# A helical minibinder against 8-oxo-dGTP diphosphatase

The target is 8-oxo-dGTP diphosphatase from Desulfonatronovibrio: MEWIKVAAGIVVKESLVLIVKRPPGKTLAGFWEFPGGKAEPGESVENALKRELQEEISIKPVDFWLWTSIKKSYDHINAHVHFFIVNSFEGQVHSREKQELIWIHPADINEKDFLPADREILKKVVHIL

The starting design is a 68-residue minibinder: GDDDELEASRERFREIVLDPDMPAAEKAELARRLLERVERLGHTDEVMELVLFIDLFIDEMEREAAQQ

A model of the two together, with the target as the first chain:
């Protein structure tokens, strides 16, 4: 199975980051994560980031860059998660998929409530804000 | 124990993923049943990681089946 490309946005405003709560009906509902999603066939991770942020929270990233990525494999399923820093954006953050949204300093996040893969990134983000 | 149940679930997932003859729609159905069992094992990092990978796999299989 080829590498599944995933884009995640670390949306920054005034030293806070935006996190989203997985909504009822989704796997691991109630856990927090960075907004994002899987790239579609033929879609770049950068375009996946733009599409997912618009679809989930109604923003268009403006000043953003690939910061780091994590490759994980599980029983021949390969995922490559790309974390973008989003330093500025157009639009007003608004939930479009019934998820709860909060702006929070990463050090204030209860890690037990966060998805494991994003949790490791959360620890590193504290050092760049 | 819980480690034994997780390991059995990992093995079952591998069997579903690697079956060369099973149609994508059937793989998605079996993976969904497995997902339900795995979600009941708790919320350790290992369990949550498996849940997310099964979910990714289901999405891939449903997309593949829709193209058939």
């Amino acid at each position: 199975m080829e590498w599944i490309k995933v884009a995640a946005g670390i949306v920054v405003k005034e030293s806070l980051v935006l996190i989203v709560k997985r909504p009822p009906g989704k796997t691991l509902a109630g856990f927090w994560e960075f907004p994002g999603g899987k790239a579609e066939p033929g879609e770049s991770v950068e375009n996946a980031l733009k599409r997912e942020l618009q679809e989930e929270i109604s923003i268009k990233p403006v000043d953003f860059w690939l910061w780091t990525s994590i490759k994980k494999s599980y029983d021949h399923i390969n995922a490559h998660v790309h974390f973008f820093i989003v330093n500025s954006f157009e639009g007003q953050v608004h939930s479009r998929e019934k998820q709860e949204l909060i702006w929070i300093h990463p050090a204030d996040i209860n890690e037990k409530d966060f998805l494991p893969a994003d949790r490791e990134i959360l620890k590193k983000v504290v050092h760049i804000l | 124990g819980d480690d034994d149940e997780l390991e059995a679930s990992r093995e079952r997932f591998r069997e579903i993923v690697l079956d060369p003859d099973m149609p994508a729609a059937e793989k998605a159905e079996l993976a969904r049943r497995l997902l339900e069992r795995v979600e009941r094992l708790g919320h350790t990092d290992e369990v949550m990681e498996l849940v997310l990978f099964i979910d990714l796999f289901i999405d891939e299989m449903e997309r593949e089946a829709a193209q058939q």

Let's begin with the site. On the target, Thr27, Leu28, Phe31 and Pro116 form a largely nonpolar patch near Arg119. A strand and turn running from Lys72 to Ala79 present Tyr74, Asp75 and Ile77, and a further patch holds Ile4, Lys38 and Pro41. The binder lays its third helix across these surfaces, flanked by its other two.

Every structure and outcome here is computed, and none has been tested at the bench. Each variant mutates the binder and is compared with the current lead, the best design up to that point.

## Helix 3 and its neighbors

We start with M48Y, which is predicted to bind much more weakly than the starting design. The binder's Met48, on helix 3, lies against target Leu28, Phe31 and Pro116. Tyrosine reaches the same residues, but binder His43 loses Phe31 and binder Asp45 loses Pro116. The rigid ring may crowd a spot that flexible methionine fits.

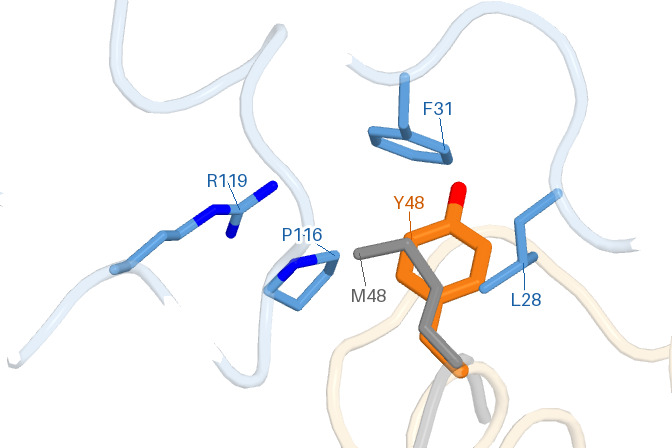
M48Y beside Leu28, Phe31, Pro116 and Arg119, with the old side chain gray, the new one orange and target residues blue. Here and below, any dashes link polar atoms that lie close in one sampled model; a bond that most other predictions lack is treated as absent in the text.

M61Y, further along the helix, is also a poorer predicted binder. Neither side chain makes lasting contact with the target, so the contacts leave this result unexplained.

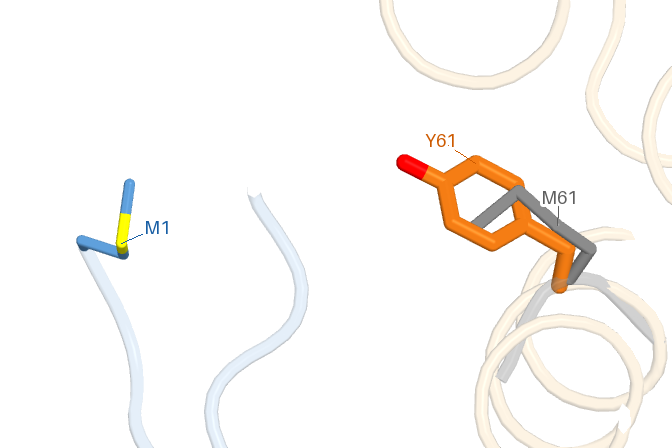
M61Y, shown with target Met1.

With M48A+F57Y, predicted binding weakens. Alanine keeps target Leu28 and Pro116 but no longer reaches Phe31, while Tyr57 rests on target Ile77 as phenylalanine did. The lost packing is a plausible cause, though the added hydroxyl could share the blame.

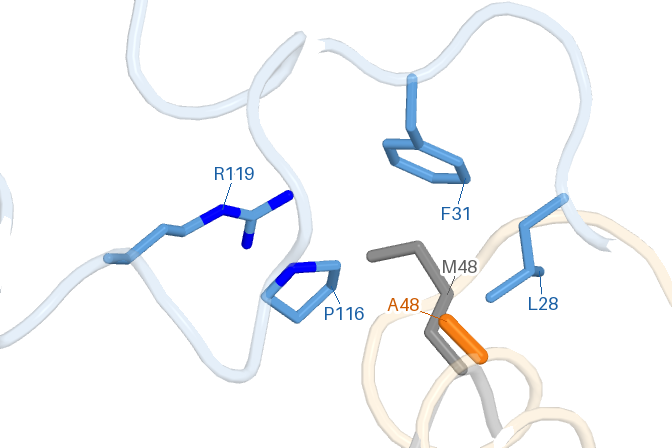
M48A, with target Leu28, Phe31, Pro116 and Arg119.

## The polar rim

R14K+D45E leaves predicted binding about the same. Originally, Arg14 on binder helix 1 forms a salt bridge with target Asp75, and Asp45 on helix 3 forms one with target Arg119. The replacements keep their charges and still touch Asp75 and Pro116, respectively, but both bridges disappear. Those particular pairings seem dispensable.

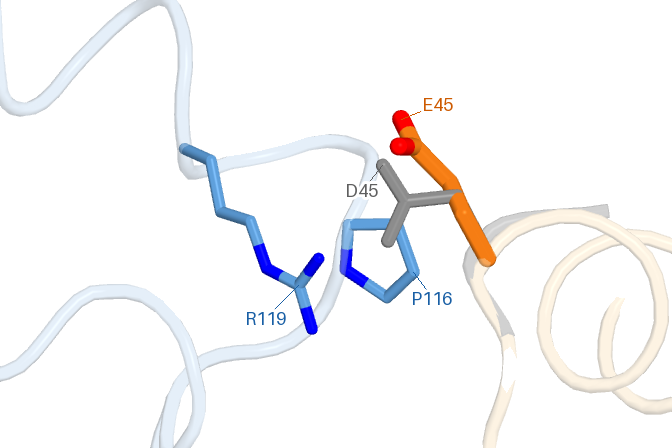
D45E next to target Pro116 and Arg119.

R10F+E39D gives a poorer predicted binder. On helix 1, phenylalanine preserves Arg10's packing against target Tyr74 but cannot reproduce its hydrogen bond. On helix 2, glutamate and aspartate alike only graze target Thr27 and Leu28. Binder His43 gains contact with Leu28, evidently without making up the difference. The missing hydrogen bond may matter, but neither mutation is tested alone.

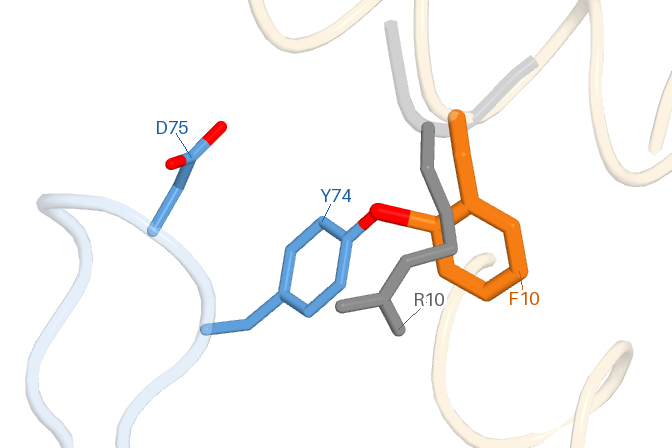
R10F near target Tyr74 and Asp75.

Next is R63E, and it is predicted to bind more tightly. Toward the end of binder helix 3, Arg63 leans on target Pro41. Glutamate keeps that contact and adds a salt bridge to target Lys38. Replacing a positive charge with a negative one beside a lysine is the likely benefit. This variant becomes the current lead.

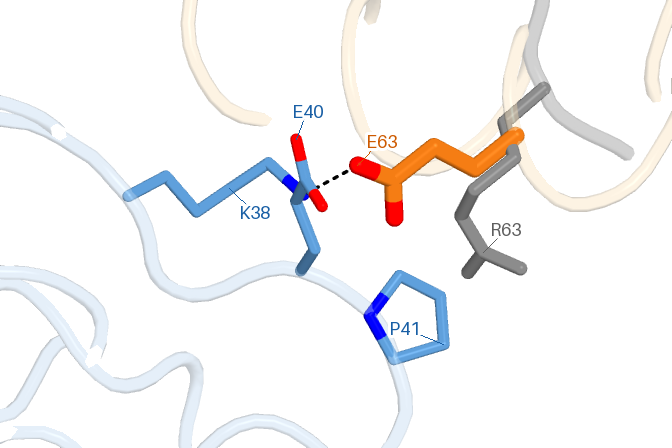
R63E with target Lys38, Glu40 and Pro41.

## The middle of helix 3 and the Tyr74 surface

F53Y+L56I is predicted to bind more weakly than the new lead. The binder's Phe53 nestles among target Lys72, Ser73, Tyr74, Ile77 and Ala79. Tyrosine gains a hydrogen bond to the Lys72 backbone but gives up packing on Lys72 and Ser73. Ile56 keeps target Ile4 while losing leucine's contact with Lys38. Either loss of fit could be responsible.

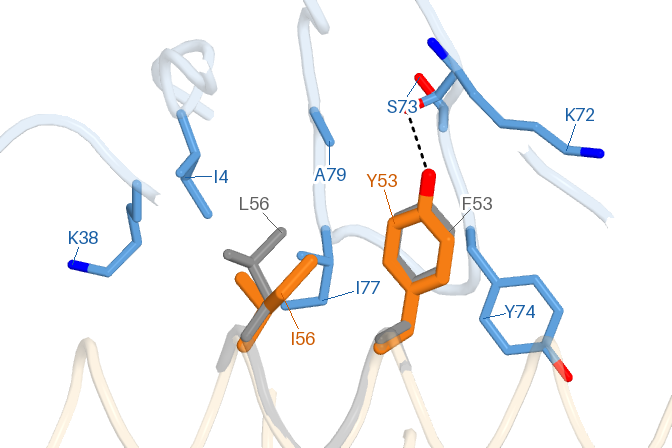
F53Y+L56I among target Ile4, Lys38, Lys72, Ser73, Tyr74, Ile77 and Ala79.

For L52M+D59L, predicted binding is far weaker, and the binder sits differently on the target. In the lead, binder Leu52 touches target Leu28 and Leu115, and binder Asp59 touches Lys38. Now Met52 meets Ile77, and Leu59 meets Lys72 and Tyr74. The original residues may help hold the helix in register, although we cannot separate their roles.

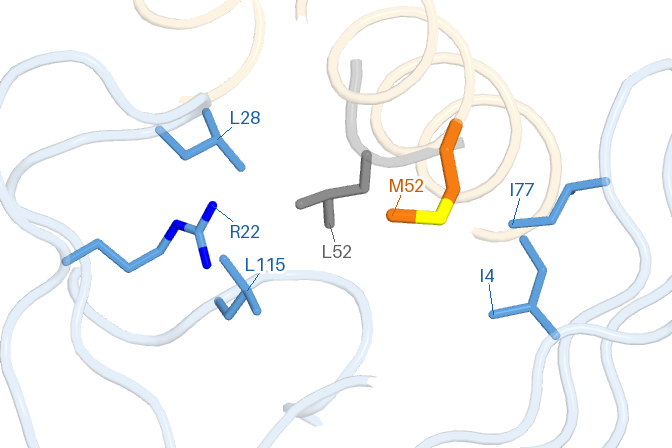
L52M, with target Ile4, Arg22, Leu28, Ile77 and Leu115.

E46Y+E49K is likewise a much poorer predicted binder. Glu46 has no stable partner on the target, and tyrosine there only brushes Tyr74. Lys49 still touches Tyr74, but Glu49's salt bridge to target Lys72 is gone, as is the bridge from binder Arg14 to target Asp75. Putting a positive charge near Lys72 may be costly, though the tyrosine could contribute too.

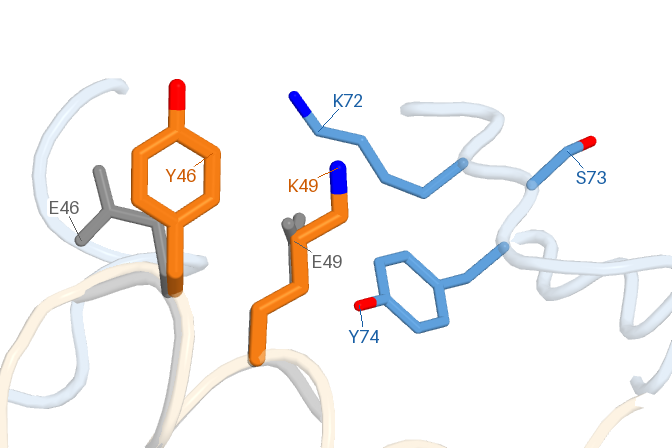
E46Y+E49K beside target Lys72, Ser73 and Tyr74.

F53D sharply weakens predicted binding. Aspartate touches target Tyr74 and hydrogen-bonds to the backbone of Asp75, His76 and Ile77, but it gives up most of the ring's packing and brings its charge close to that of Asp75. Binder Arg10 and Leu50 also let go of Tyr74. Here we have a single mutation, and it suggests that new hydrogen bonds cannot replace nonpolar bulk at this position.

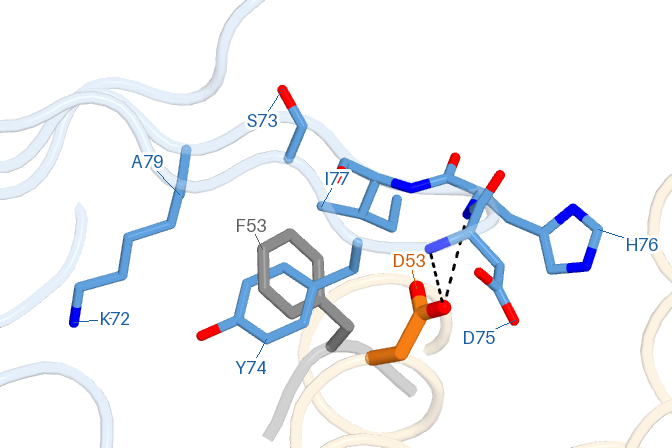
F53D against the target segment from Lys72 to Ile77, plus Ala79.

L35A+F53W is a better predicted binder. Tryptophan covers the same target residues as Phe53 with a broader ring, while Ala35 on helix 2 retreats from target Thr27. Elsewhere, binder Glu39 settles onto target Leu28, and binder Asp55 gains a salt bridge with target Arg22. Packing fades between binder Arg10, Val17 and Asp45 and target Tyr74, Ile77 and Pro116, respectively.

The larger ring may fill its site better, or the smaller alanine may let helix 2 move closer. Both mutations carry forward, together with R63E, as the current lead.

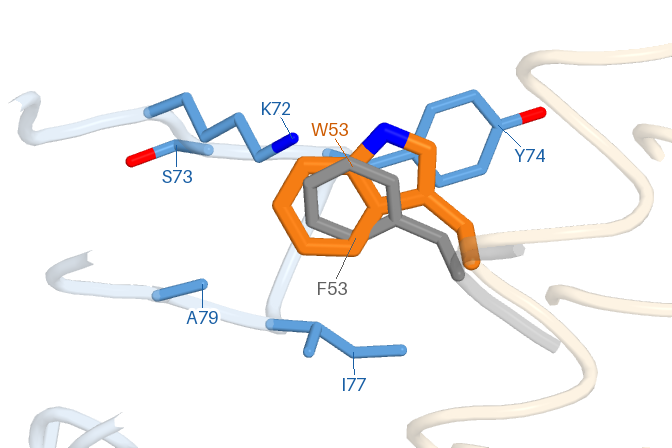
F53W with target Lys72, Ser73, Tyr74, Ile77 and Ala79.

## The Thr27–Leu28 loop

E39K is predicted to bind far more weakly. In this lead, binder Glu39 lies against target Leu28 and hydrogen-bonds to its backbone. Lysine does neither and only skims Thr27. Binder Val51, Asp55 and Asp59 also lose their links to target Leu28, Arg22 and Lys38, respectively, despite some new packing by helix 1 and Phe57. A carboxylate can accept a backbone hydrogen bond where lysine cannot, so Glu39 probably helps seat the binder on this loop.

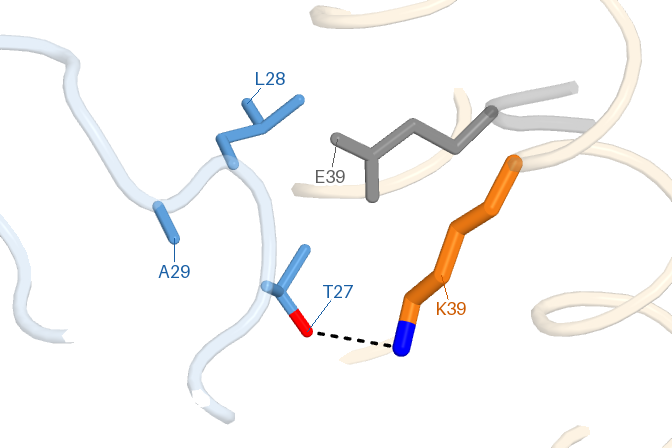
E39K at target Thr27, Leu28 and Ala29.

## The Lys38 patch and the Pro116 side

Q67L makes little difference to predicted binding. Near the binder's C-terminus, glutamine only just reaches target Pro41, and leucine finds no regular partner. Binder Asp45 regains target Pro116, with no evident benefit.

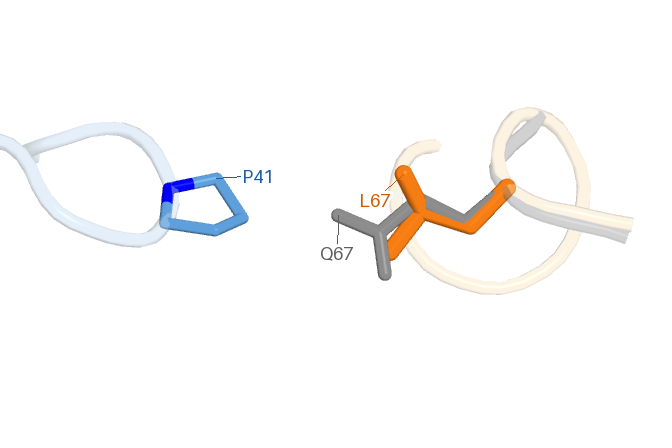
Q67L near target Pro41.

E60Y is predicted to bind about as tightly as the lead. Glu60 on binder helix 3 touches target Ile4 and forms a salt bridge with Lys38. Tyrosine keeps Ile4 and trades Lys38 for Met1, which binder Phe57 now touches too. The new packing may offset the lost bridge.

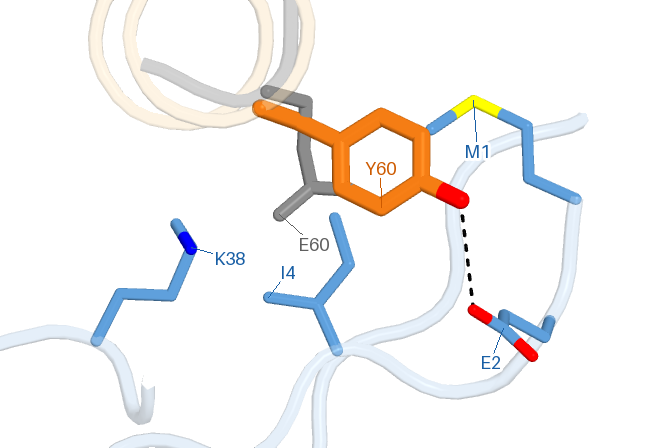
E60Y with target Met1, Glu2, Ile4 and Lys38.

E60L, too, leaves predicted binding essentially unchanged. Leucine lies against target Ile4 and Lys38 without a salt bridge. Binder Asp59 loses Lys38, and binder Arg14 loses its bridge to target Asp75. All the residues tried at position 60 touch Ile4, so packing there may count for more than charge.

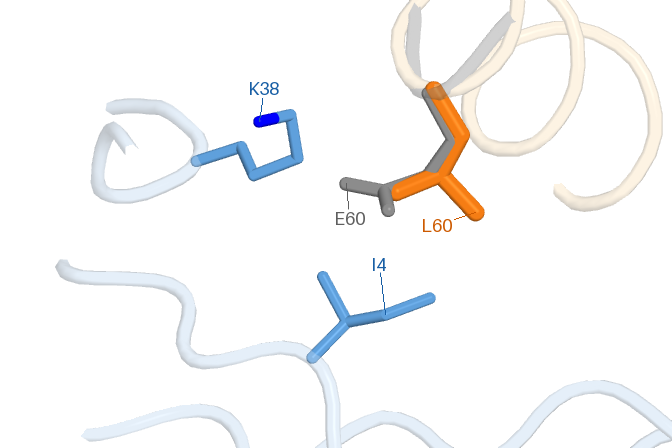
E60L beside target Ile4 and Lys38.

D45N is neither a better nor a poorer predicted binder. At the start of helix 3, the salt bridge to target Arg119 becomes a hydrogen bond. As the earlier variant containing D45E suggests, a full ion pair seems unnecessary here.

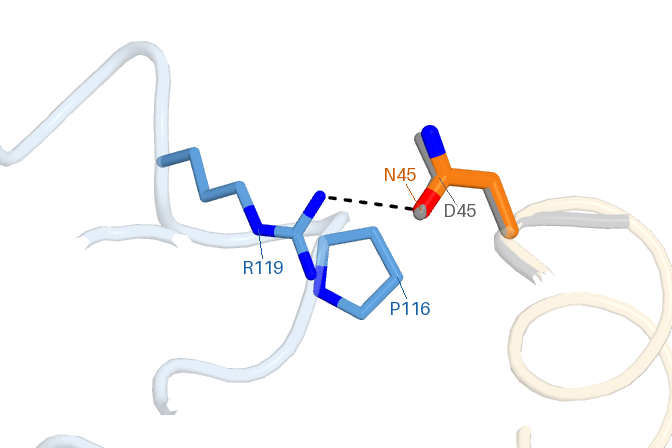
D45N, shown with target Pro116 and Arg119.

D59F is predicted to bind more weakly. Phenylalanine touches target Lys38 as aspartate does, and binder Phe57 picks up target Met1, but binder Glu60 and Glu63 both lose their salt bridges to Lys38. The ring may disrupt the acidic cluster around that lysine.

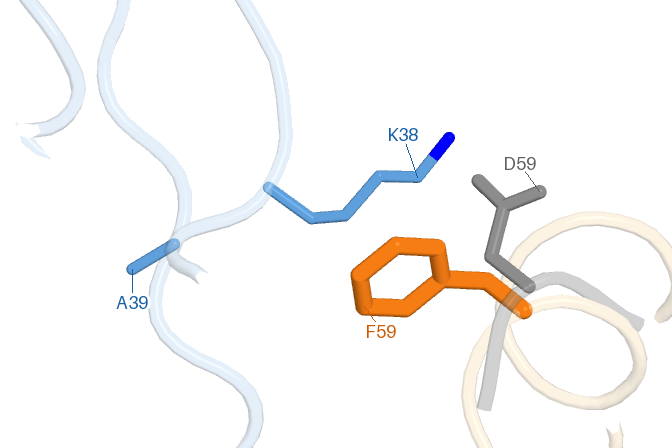
D59F next to target Lys38 and Ala39.

M48I+E63W yields a poorer predicted binder. Isoleucine retains methionine's contacts with target Leu28, Phe31 and Pro116, and binder Asp45 regains Pro116. Trp63 stays on target Pro41 but cannot form the salt bridge to Lys38. That loss fits what we see with R63E, although the branched shape of Ile48 may also cost something.

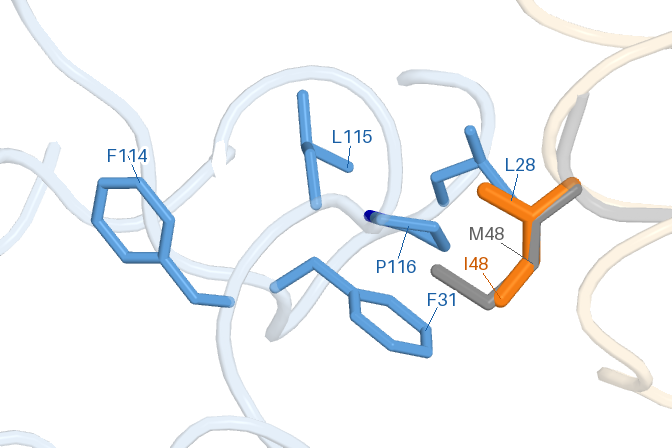
M48I with target Leu28, Phe31, Phe114, Leu115 and Pro116.

## What this target wants

The best design overall carries L35A+F53W+R63E. It is predicted to bind much more tightly than the starting design, with a confidently modelled interface.

Its sequence is: GDDDELEASRERFREIVLDPDMPAAEKAELARRLAERVERLGHTDEVMELVLWIDLFIDEMEEEAAQQ

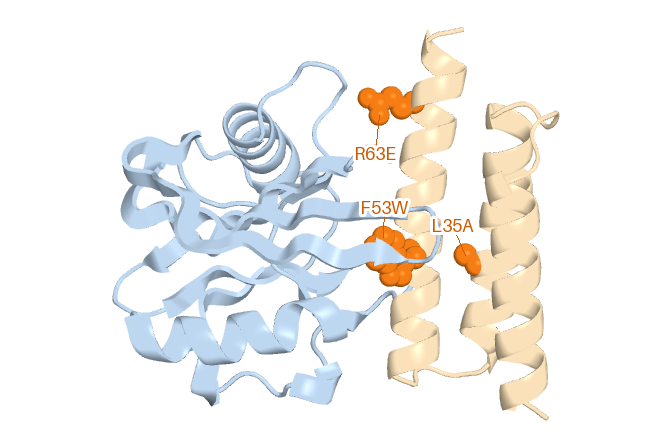
The final complex, with the target pale blue, the binder pale orange and the side chains that differ from the start as orange spheres.

The predictions favor a nonpolar face on binder helix 3. Position 53 suits a large aromatic ring against the target's Lys72–Ala79 segment, best of all tryptophan paired with alanine at 35. Methionine remains the preferred residue at 48, against target Leu28, Phe31 and Pro116. Binder Leu52 and Leu56 are worth keeping, though each is changed only alongside another mutation.

Around that face, the predictions favor well-placed acids on the binder: Glu39 at the backbone of target Leu28, and Asp59 and Glu63 by target Lys38. Binder Asp55 pairs with target Arg22 but is never varied. Binder positions 14, 45, 60 and 67 tolerate the replacements tried, so a salt bridge alone does not mark a position as essential.

They argue against aspartate at 53, lysine at 39, tyrosine at 48 or 61 and phenylalanine at 59, and less directly against lysine at 49. In these models, a binder does best with close nonpolar packing in the middle and acidic side chains facing the target's Leu28 backbone and Lys38.